# Designing a minibinder for a Micrococcales DNA-binding protein

An arginine at the end of a helix stands out on this target, a DNA-binding protein from Micrococcales. It offers a positive charge and a long side chain to lean against, and several more arginines lie nearby. Here we follow a 93-residue minibinder at this site through a series of swaps. All structures and outcomes are computed, not measured.

Target sequence: MWREAVGHELRGERTTQARTLADVARRAGVSTQYLSEIERGRKEPSSEVLEAVGSALSLTLLDLTSRVSGALARGAGDGARLLAA

Starting binder: HNLNVLNADVYYIESGVEFFVDVVEELARQGFGVEDIEEYDEEELEKLAKKNPELFKEIIEIAEEIANAEGDEEKQKKLIKELKEKLKELKLQ

Computed backbone of the complex, before any changes:
Amino acid sequence: MWREAVGHELRGERTTQARTLADVARRAGVSTQYLSEIERGRKEPSSEVLEAVGSALSLTLLDLTSRVSGALARGAGDGARLLAA
Amino acid sequence: HNLNVLNADVYYIESGVEFFVDVVEELARQGFGVEDIEEYDEEELEKLAKKNPELFKEIIEIAEEIANAEGDEEKQKKLIKELKEKLKELKLQ
Repeated sequence: MWREAVGHELRGERTTQARTLADVARRAGVSTQYLSEIERGRKEPSSEVLEAVGSALSLTLLDLTSRVSGALARGAGDGARLLAA
Repeated sequence: HNLNVLNADVYYIESGVEFFVDVVEELARQGFGVEDIEEYDEEELEKLAKKNPELFKEIIEIAEEIANAEGDEEKQKKLIKELKEKLKELKLQ
């Protein structure tokens, strides 16, 4: 669920900025296919990769984790965040 | 015809189909004529890819080249034509 929520937020921001997979992937130093996999929740990227992709979208890790945390809190109800504190 | 290789190919095929869909959606949004490509549903494409994983890998490589050719419309159109030819070849398998 965390991978999917992270991927969803990244795809949402990229789409809001009207940017392509290739553009963001190039700026982040990852392959276009790998970014697609991240956005679809198929891969769990390292914090370094998340920071690079976020930076390509003008998001800090704090910005991203805040968005993901908020989305999970609204969507899950009893869910994925109960033990992470 | 190695079933052990098939297991690894199954994971690649699923993520590859998703990537293919992402690229085609971007092309459609940009106004490229990809309606013929959009008629392939994901389940059908997965079944075809499992019959010929190597040809499917070629299709995914072309899709990546199209995405990476952003800004070069002539190159993207040429690669889209090549993609369509490979998809037809995959369907005939």

That arginine is the target's Arg40. The binder's first helix lies across the site, with Glu14, Glu18, Asp22 and Glu26 facing the target's arginines and Phe19 resting on a target helix. Every swap below is in the binder, and each design is made from and compared with the running best, beginning with this starting sequence.

## 1. E14I/F19R/D22R

Problem: Consider E14I/F19R/D22R. Does it raise, lower, or preserve predicted binding?

Solution: It lowers it sharply, and no reliable complex emerges. In the starting binder, Glu14 forms a salt bridge with the target's Arg42, Asp22 pairs with its Arg11 and Arg40, and Phe19 lies against its Thr32, Gln33 and Ser36. Removing two acids and adding two arginines probably repels this positive surface, though no single swap can be blamed.

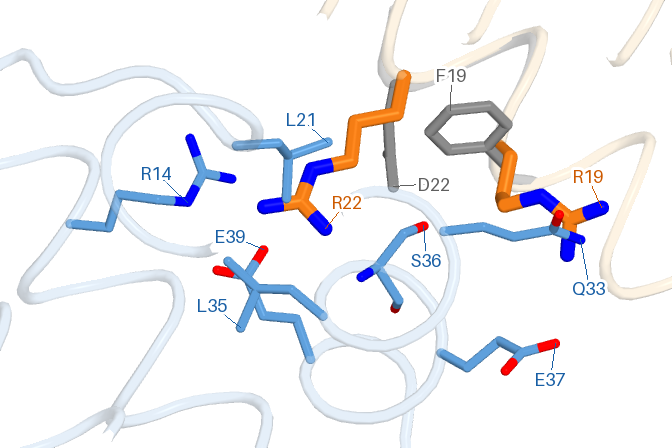
D22R and F19R laid onto the earlier pose near the target's Leu21, Gln33, Ser36 and Glu37, with old side chains gray, new ones orange and target residues blue. Throughout, dashed lines are the polar contacts of just the one model drawn; the text goes by what most predictions agree on, which may be fewer bonds.

## 2. E18Y/V21Q/D22H

Problem: Judge the E18Y/V21Q/D22H variant: does predicted binding drop?

Solution: Yes, steeply, and the binder's placement becomes uncertain. Tyrosine cannot reproduce Glu18's salt bridge to the target's Arg42, and histidine lacks the negative charge Asp22 offers the target's Arg11 and Arg40. The binder's Val21 only grazed Arg40. Losing Asp22 is a plausible cause, but it is not tested alone.

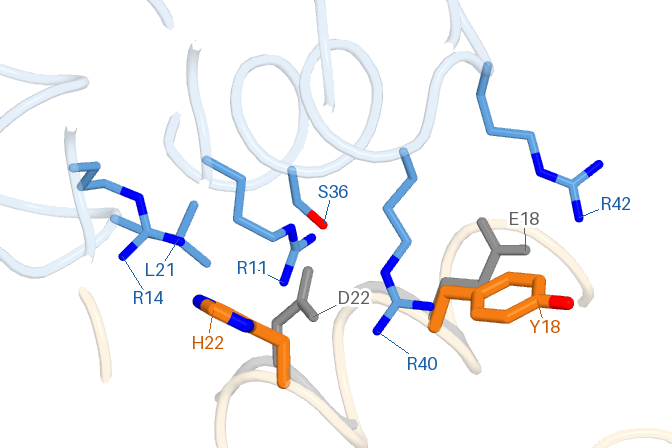
D22H and E18Y laid onto the earlier pose beside the target's Arg11, Arg40 and Arg42.

## 3. E18G

Problem: Is it true that E18G would leave predicted binding unaffected?

Solution: No, it rises greatly, and this becomes the running best. Glu18, in the first helix, leaned on the target's Arg40 and paired with its Arg42. Gly18 gives up both contacts, but its backbone hydrogen-bonds to Arg40, which also gains a salt bridge from the binder's Glu42. Glycine usually costs a helix some stability, yet here clearing away the side chain seems to let Arg40 settle against the binder.

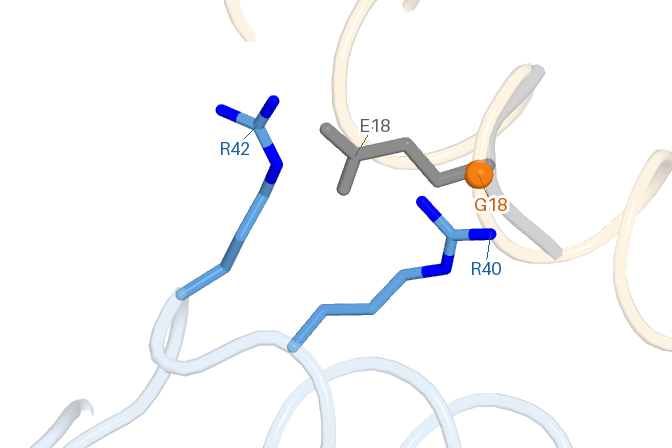
E18G with the target's Arg40 and Arg42.

## 4. E14Y

Problem: Verdict on E14Y?

Solution: Detrimental to predicted binding. The binder's Glu14, a turn before Gly18, makes a salt bridge with the target's Arg42. Tyr14 still hydrogen-bonds to that arginine and rests against it, but a neutral ring is apparently a poor substitute for an opposite charge.

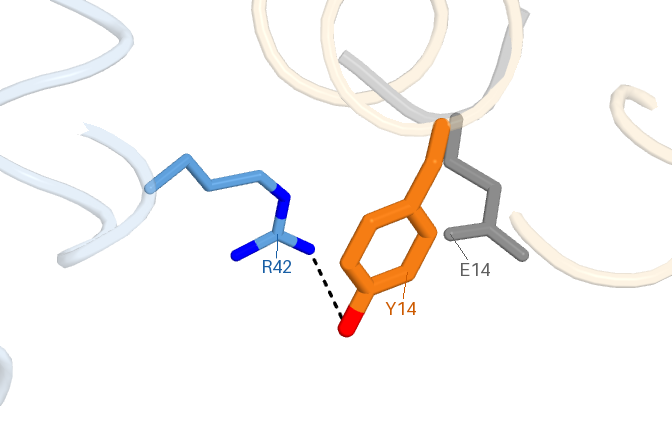
E14Y beside the target's Arg42.

## 5. I60F

Problem: How does I60F change predicted affinity?

Solution: It probably lowers it. Ile60, in the binder's fourth helix, just brushes the target's Gln33. Phe60 makes fuller contact there, but the hydrogen bond from the binder's Asn68 to the target's Thr32 disappears. The larger ring may nudge this helix out of position.

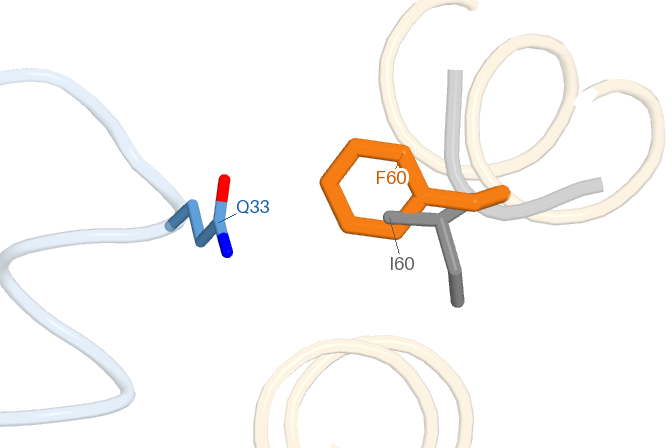
I60F beside the target's Gln33.

## 6. E26T/E64S

Problem: Consider E26T/E64S. Does it raise, lower, or preserve predicted binding?

Solution: It lowers it greatly. The binder's Glu26 paired with the target's Arg14, hydrogen-bonded to its Leu21 backbone, and lay against its Thr20 and Leu21. Thr26 keeps only the Thr20 contact. In the fourth helix, Ser64 loses Glu64's faint touch on the target's Ser31, Thr32 and Gln33. The binder shifts, and its Asn68 lets go of Thr32. The missing acid at 26 is the likelier cause.

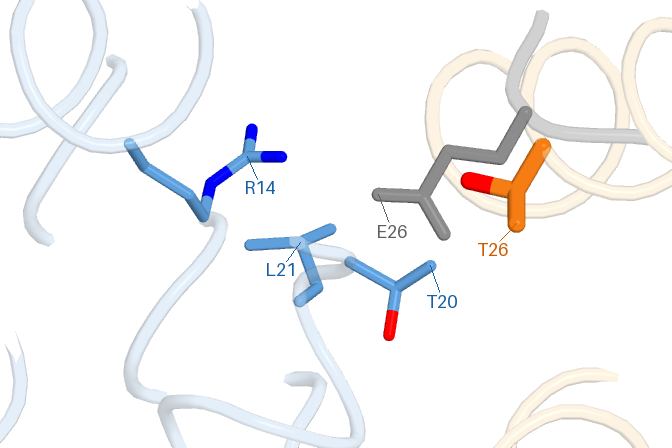
E26T with the target's Arg14, Thr20 and Leu21.

## 7. E14D/E26V

Problem: Judge the E14D/E26V variant: does predicted binding drop?

Solution: Yes, severely, leaving no dependable binding arrangement. The binder's Asp14 keeps its charge but has less reach toward the target's Arg42. Val26 has a side chain that can neither pair with the target's Arg14 nor accept a hydrogen bond from its Leu21 backbone. Either swap could contribute.

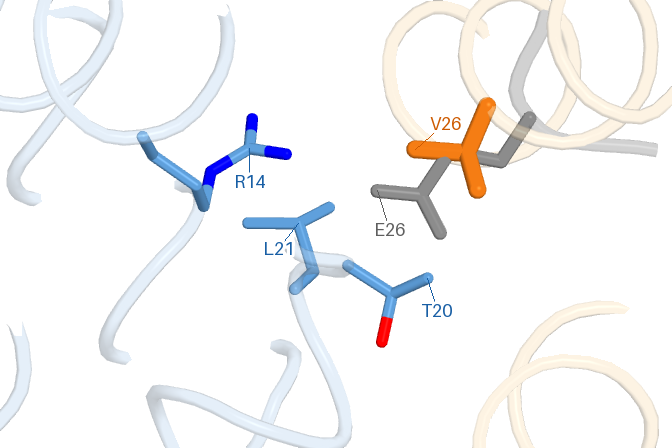
E26V near the target's Arg14, Thr20 and Leu21.

## 8. A67V/E70D

Problem: Is it true that A67V/E70D would leave predicted binding unaffected?

Solution: No, it falls. In the binder's fourth helix, Val67 presses on the target's Ala22 and Thr32, which Ala67 only skimmed. In the following loop, Asp70 touches Ala22 but loses Glu70's hydrogen bond and contact with the target's Thr20.

The binder's Ser15 gains a hydrogen bond to the target's Glu37, while its Asp22 and Asn68 lose contact with the target's Leu21 and Thr32, respectively. Crowding at 67 or shorter reach at 70 could be responsible.

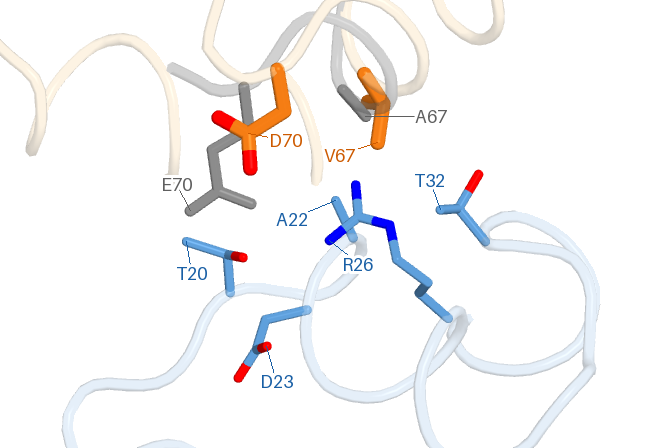
E70D and A67V around the target's Thr20, Ala22 and Thr32.

## 9. F19Y/E26D/I37L

Problem: Verdict on F19Y/E26D/I37L?

Solution: Beneficial to predicted binding, so all three swaps enter the running best. The binder's Tyr19 keeps phenylalanine's contacts with the target's Thr32, Gln33 and Ser36, reaches its Leu21, and adds a hydrogen bond to Thr32. Asp26 no longer leans on Leu21 but still bonds to its backbone and pairs with the target's Arg14. Position 37, in the second helix, stays clear of the target.

The binder's Gln30 and Ala67 now rest on the target's Thr20 and Thr32, respectively. Asn68 loses its bond to Thr32, and the binder's Asp22 sits near the target's like-charged Glu39. The new hydroxyl is an appealing explanation, but the credit belongs to the set.

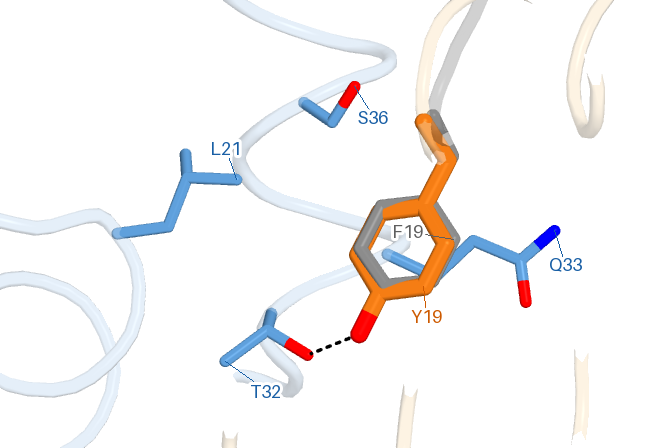
F19Y against the target's Leu21, Thr32, Gln33 and Ser36.

## 10. Y19F/K47E

Problem: How does Y19F/K47E change predicted affinity?

Solution: It probably lowers it. The binder's Phe19 touches the same target residues as tyrosine but cannot hydrogen-bond to Thr32, and a new contact between the binder's Tyr11 and the target's Arg42 does not make up the difference. Position 47, in the third helix, has no lasting target contact either way. This suggests the hydroxyl helps, although the charge reversal at 47 could act indirectly.

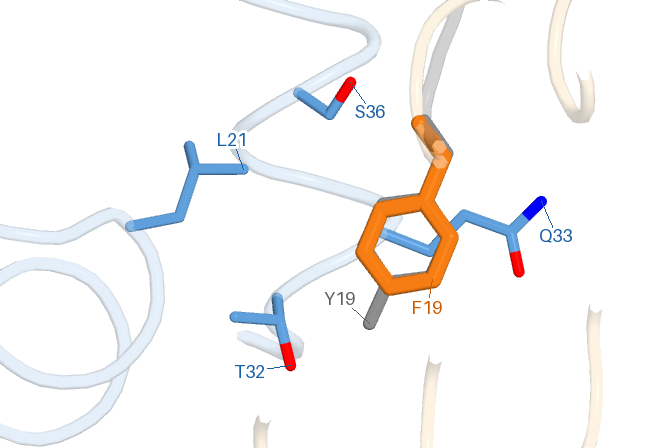
Y19F against the target's Leu21, Thr32, Gln33 and Ser36.

## 11. L92A

Problem: Consider L92A. Does it raise, lower, or preserve predicted binding?

Solution: It roughly preserves it, and the swap is not kept. Position 92, in the binder's last helix, is off the interface with either side chain. The binder's Gln30 loses contact with the target's Thr20 at no evident cost.

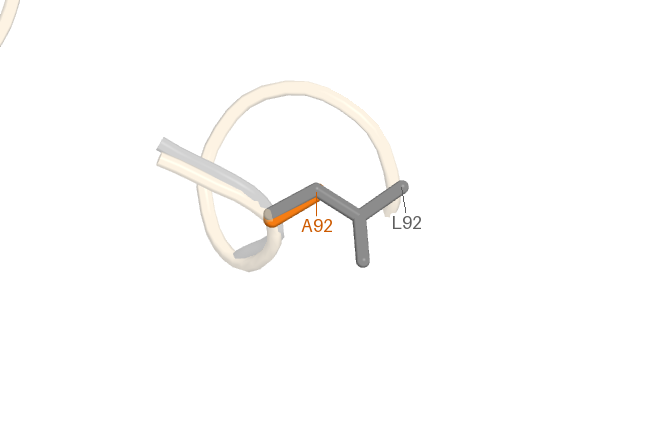
L92A, with no target residue close enough to draw.

## 12. D26V

Problem: Judge the D26V variant: does predicted binding drop?

Solution: Yes, drastically, and the complex can no longer be placed with confidence. The binder's Asp26 serves both the target's Arg14 and its Leu21 backbone, while touching its Thr20. Valine offers neither a charge nor a side-chain oxygen. This lone swap, together with designs 6 and 7, argues that the position needs an acid.

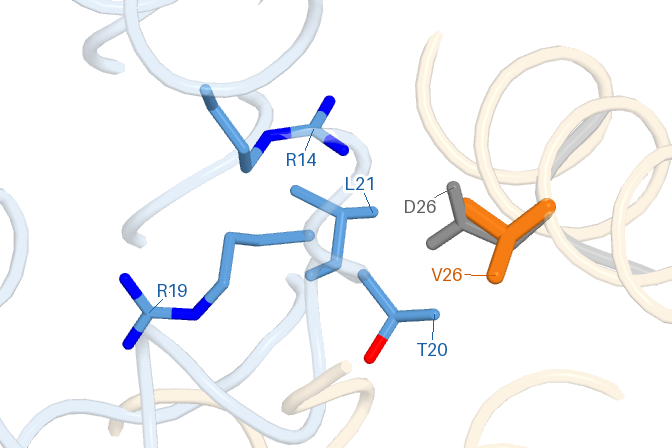
D26V laid onto the earlier pose near the target's Arg14, Thr20 and Leu21.

## 13. K50R/K84I/L92A

Problem: Is it true that K50R/K84I/L92A would leave predicted binding unaffected?

Solution: Yes, essentially, so the running best stands. These positions, in the binder's third and fifth helices, do not engage the target before or after. A new contact between the binder's Arg29 and the target's Ala18 brings no clear benefit.

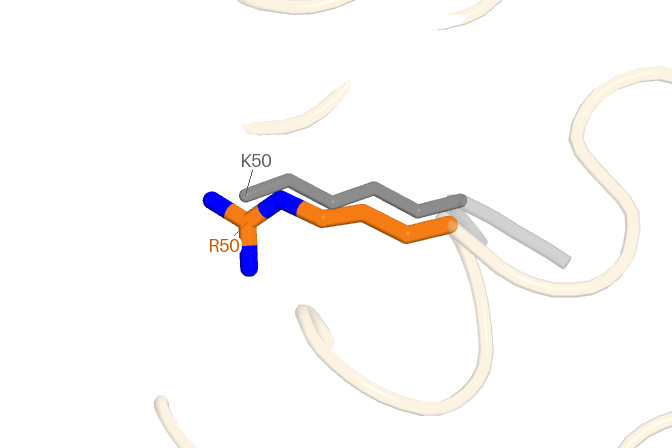
K50R, with no target residue near enough to show.

## 14. E70L

Problem: Verdict on E70L?

Solution: Detrimental to predicted binding. From its loop, the binder's Glu70 hydrogen-bonds to the target's Thr20 and lies against Thr20 and Ala22. Leu70 touches the target's Ala22 and Asp23 but leaves Thr20 behind. As with the shorter aspartate in design 8, losing that polar link seems costly.

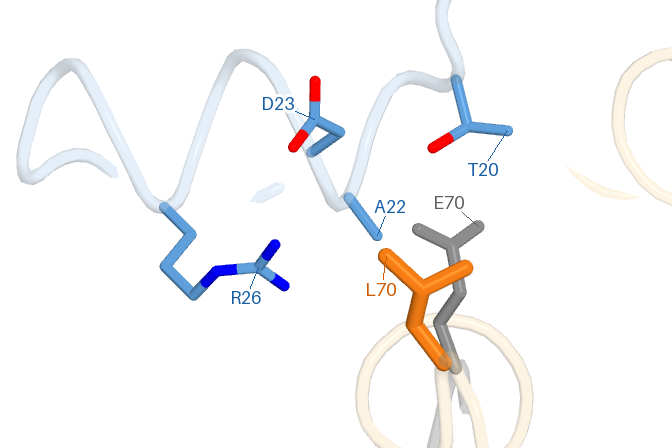
E70L near the target's Thr20, Ala22 and Asp23.

## 15. Y11Q/Y19Q/A67Y

Problem: How does Y11Q/Y19Q/A67Y change predicted affinity?

Solution: It probably lowers it greatly, with no convincing complex remaining. The binder's Tyr11 hydrogen-bonded to the target's Glu37 and leaned on its Lys43, while Tyr19 covered the patch around its Thr32. Glutamines lack those broad rings. Tyrosine at 67 also adds bulk where alanine already touched Thr32. Lost packing and crowding may both play a part.

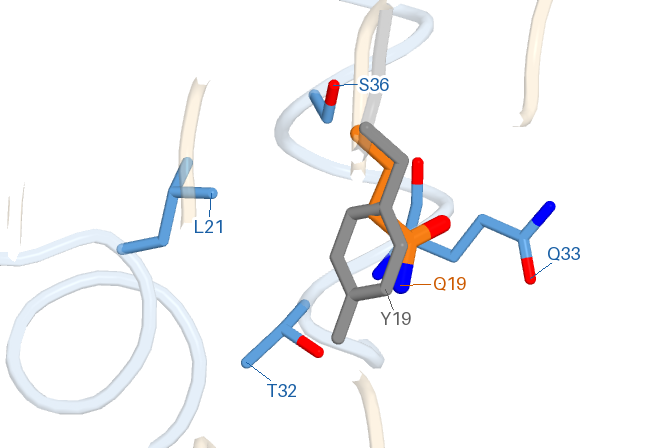
Y19Q laid onto the earlier pose by the target's Leu21, Thr32, Gln33 and Ser36.

## 16. Y12L/Y19L

Problem: Consider Y12L/Y19L. Does it raise, lower, or preserve predicted binding?

Solution: It lowers it. The binder's Leu19 still touches the target's Thr32 and Gln33 but loses Leu21, Ser36 and the hydrogen bond. Leu12 gives up a glancing contact with Gln33. The binder's Asp22, Ala67 and Glu70 also shed packing contacts, and Glu70 ends up near the target's like-charged Asp23. Leucine at 19 is probably too small, though the two swaps are not separated.

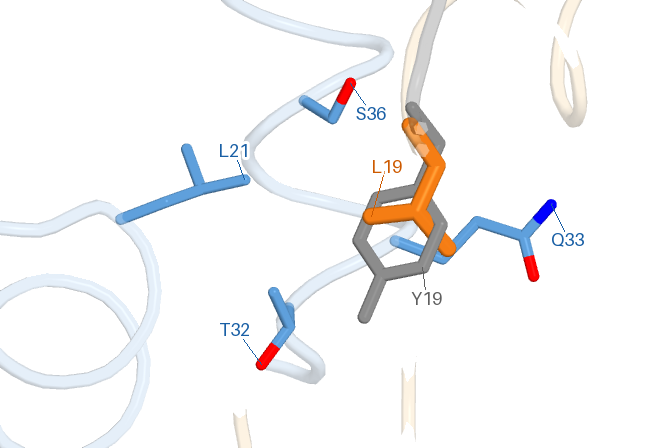
Y19L with the target's Leu21, Thr32, Gln33 and Ser36.

## 17. E42F

Problem: Judge the E42F variant: does predicted binding drop?

Solution: No, it holds about steady, and the running best keeps Glu42. This third-helix glutamate forms a salt bridge with the target's Arg40, which Phe42 hardly reaches. Either the bridge is dispensable, or a new hydrogen bond from the binder's Glu64 to the target's Gln33 compensates. The bridge alone therefore seems unlikely to explain the gain in design 3.

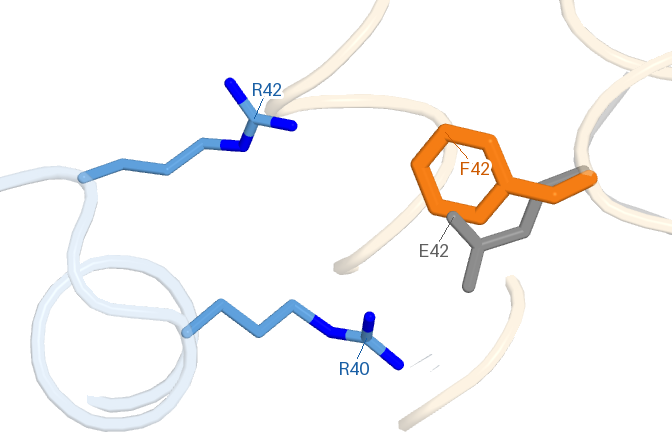
E42F near the target's Arg40 and Arg42.

## 18. V17A/D41S

Problem: Is it true that V17A/D41S would leave predicted binding unaffected?

Solution: No, it rises, and both swaps join the running best. Neither position 17, in the binder's first helix, nor 41, in a loop, holds a contact with the target before or after. The binder's Tyr11 comes to rest on the target's Arg42, but that also happens in design 10, so the contacts do not really explain the gain.

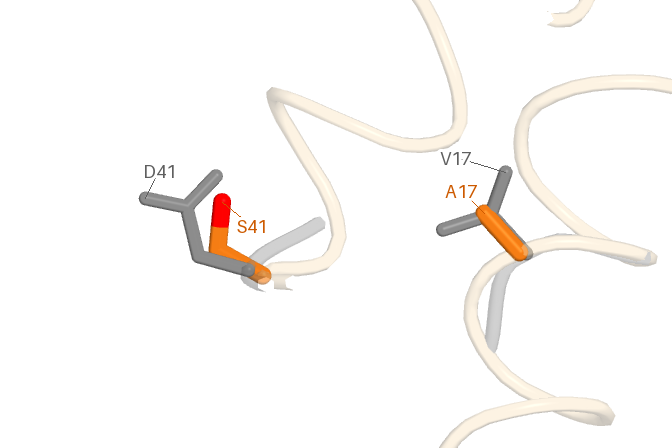
V17A and D41S, with no target residue within drawing range.

## 19. V23F/E70R

Problem: Verdict on V23F/E70R?

Solution: Strongly detrimental to predicted binding. The binder's Phe23 loses valine's light touch on the target's Leu21. Arg70 only grazes the target's Thr20 and Asp23, giving up Glu70's hydrogen bond. The binder's Asp22 and Asp26 gain some packing, but its Tyr11 and Ser15 both release the target's Glu37, and Tyr11 leaves the target's Arg42. Such distant losses suggest that one or both swaps disturb how the whole helix sits.

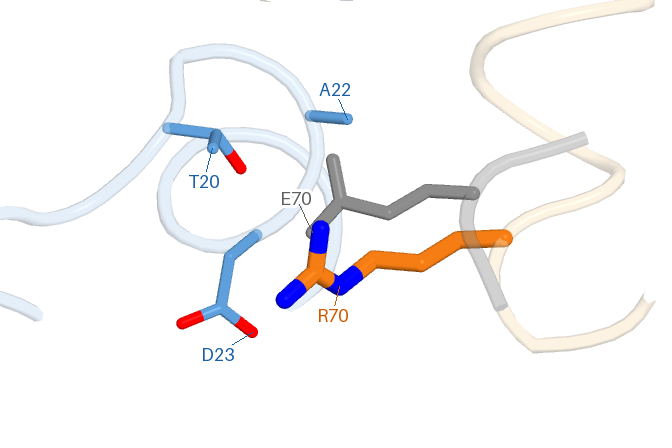
E70R near the target's Thr20, Ala22 and Asp23.

## What this target wants

The best design overall is design 18, which carries V17A/E18G/F19Y/E26D/I37L/D41S. It is predicted to bind far better than the start, with a confidently modelled interface.

Final binder: HNLNVLNADVYYIESGAGYFVDVVEDLARQGFGVEDLEEYSEEELEKLAKKNPELFKEIIEIAEEIANAEGDEEKQKKLIKELKEKLKELKLQ

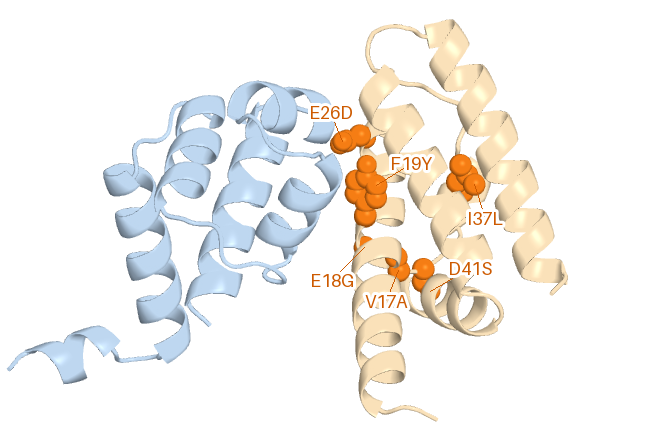
The final complex, with the target pale blue, the binder pale orange and side chains that differ from the start as orange spheres.

The predictions favor a row of acids along the binder's first helix: glutamate at 14 for the target's Arg42, aspartate at 22 for its Arg11 and Arg40, and aspartate or glutamate at 26 for its Arg14 and Leu21 backbone. Single swaps support 14 and 26, while the case for 22 rests on its contacts and on combined swaps. Position 18 is the exception, where glycine lets the backbone meet the target's Arg40.

They also favor tyrosine at 19, with a ring to cover the target's Leu21, Thr32, Gln33 and Ser36 and a hydroxyl for Thr32. At the edges, the binder's Glu70 holds the target's Thr20, and its Tyr11 and Ser15 hold the target's Glu37.

The predictions discourage neutral or positive replacements for the acids at 14, 22, 26 and 70, and non-aromatic side chains at 19. Extra bulk at 60 also fares poorly, as it may at 23 and 67. On this target, a new packing contact seldom seems to repay the loss of a well-placed polar one.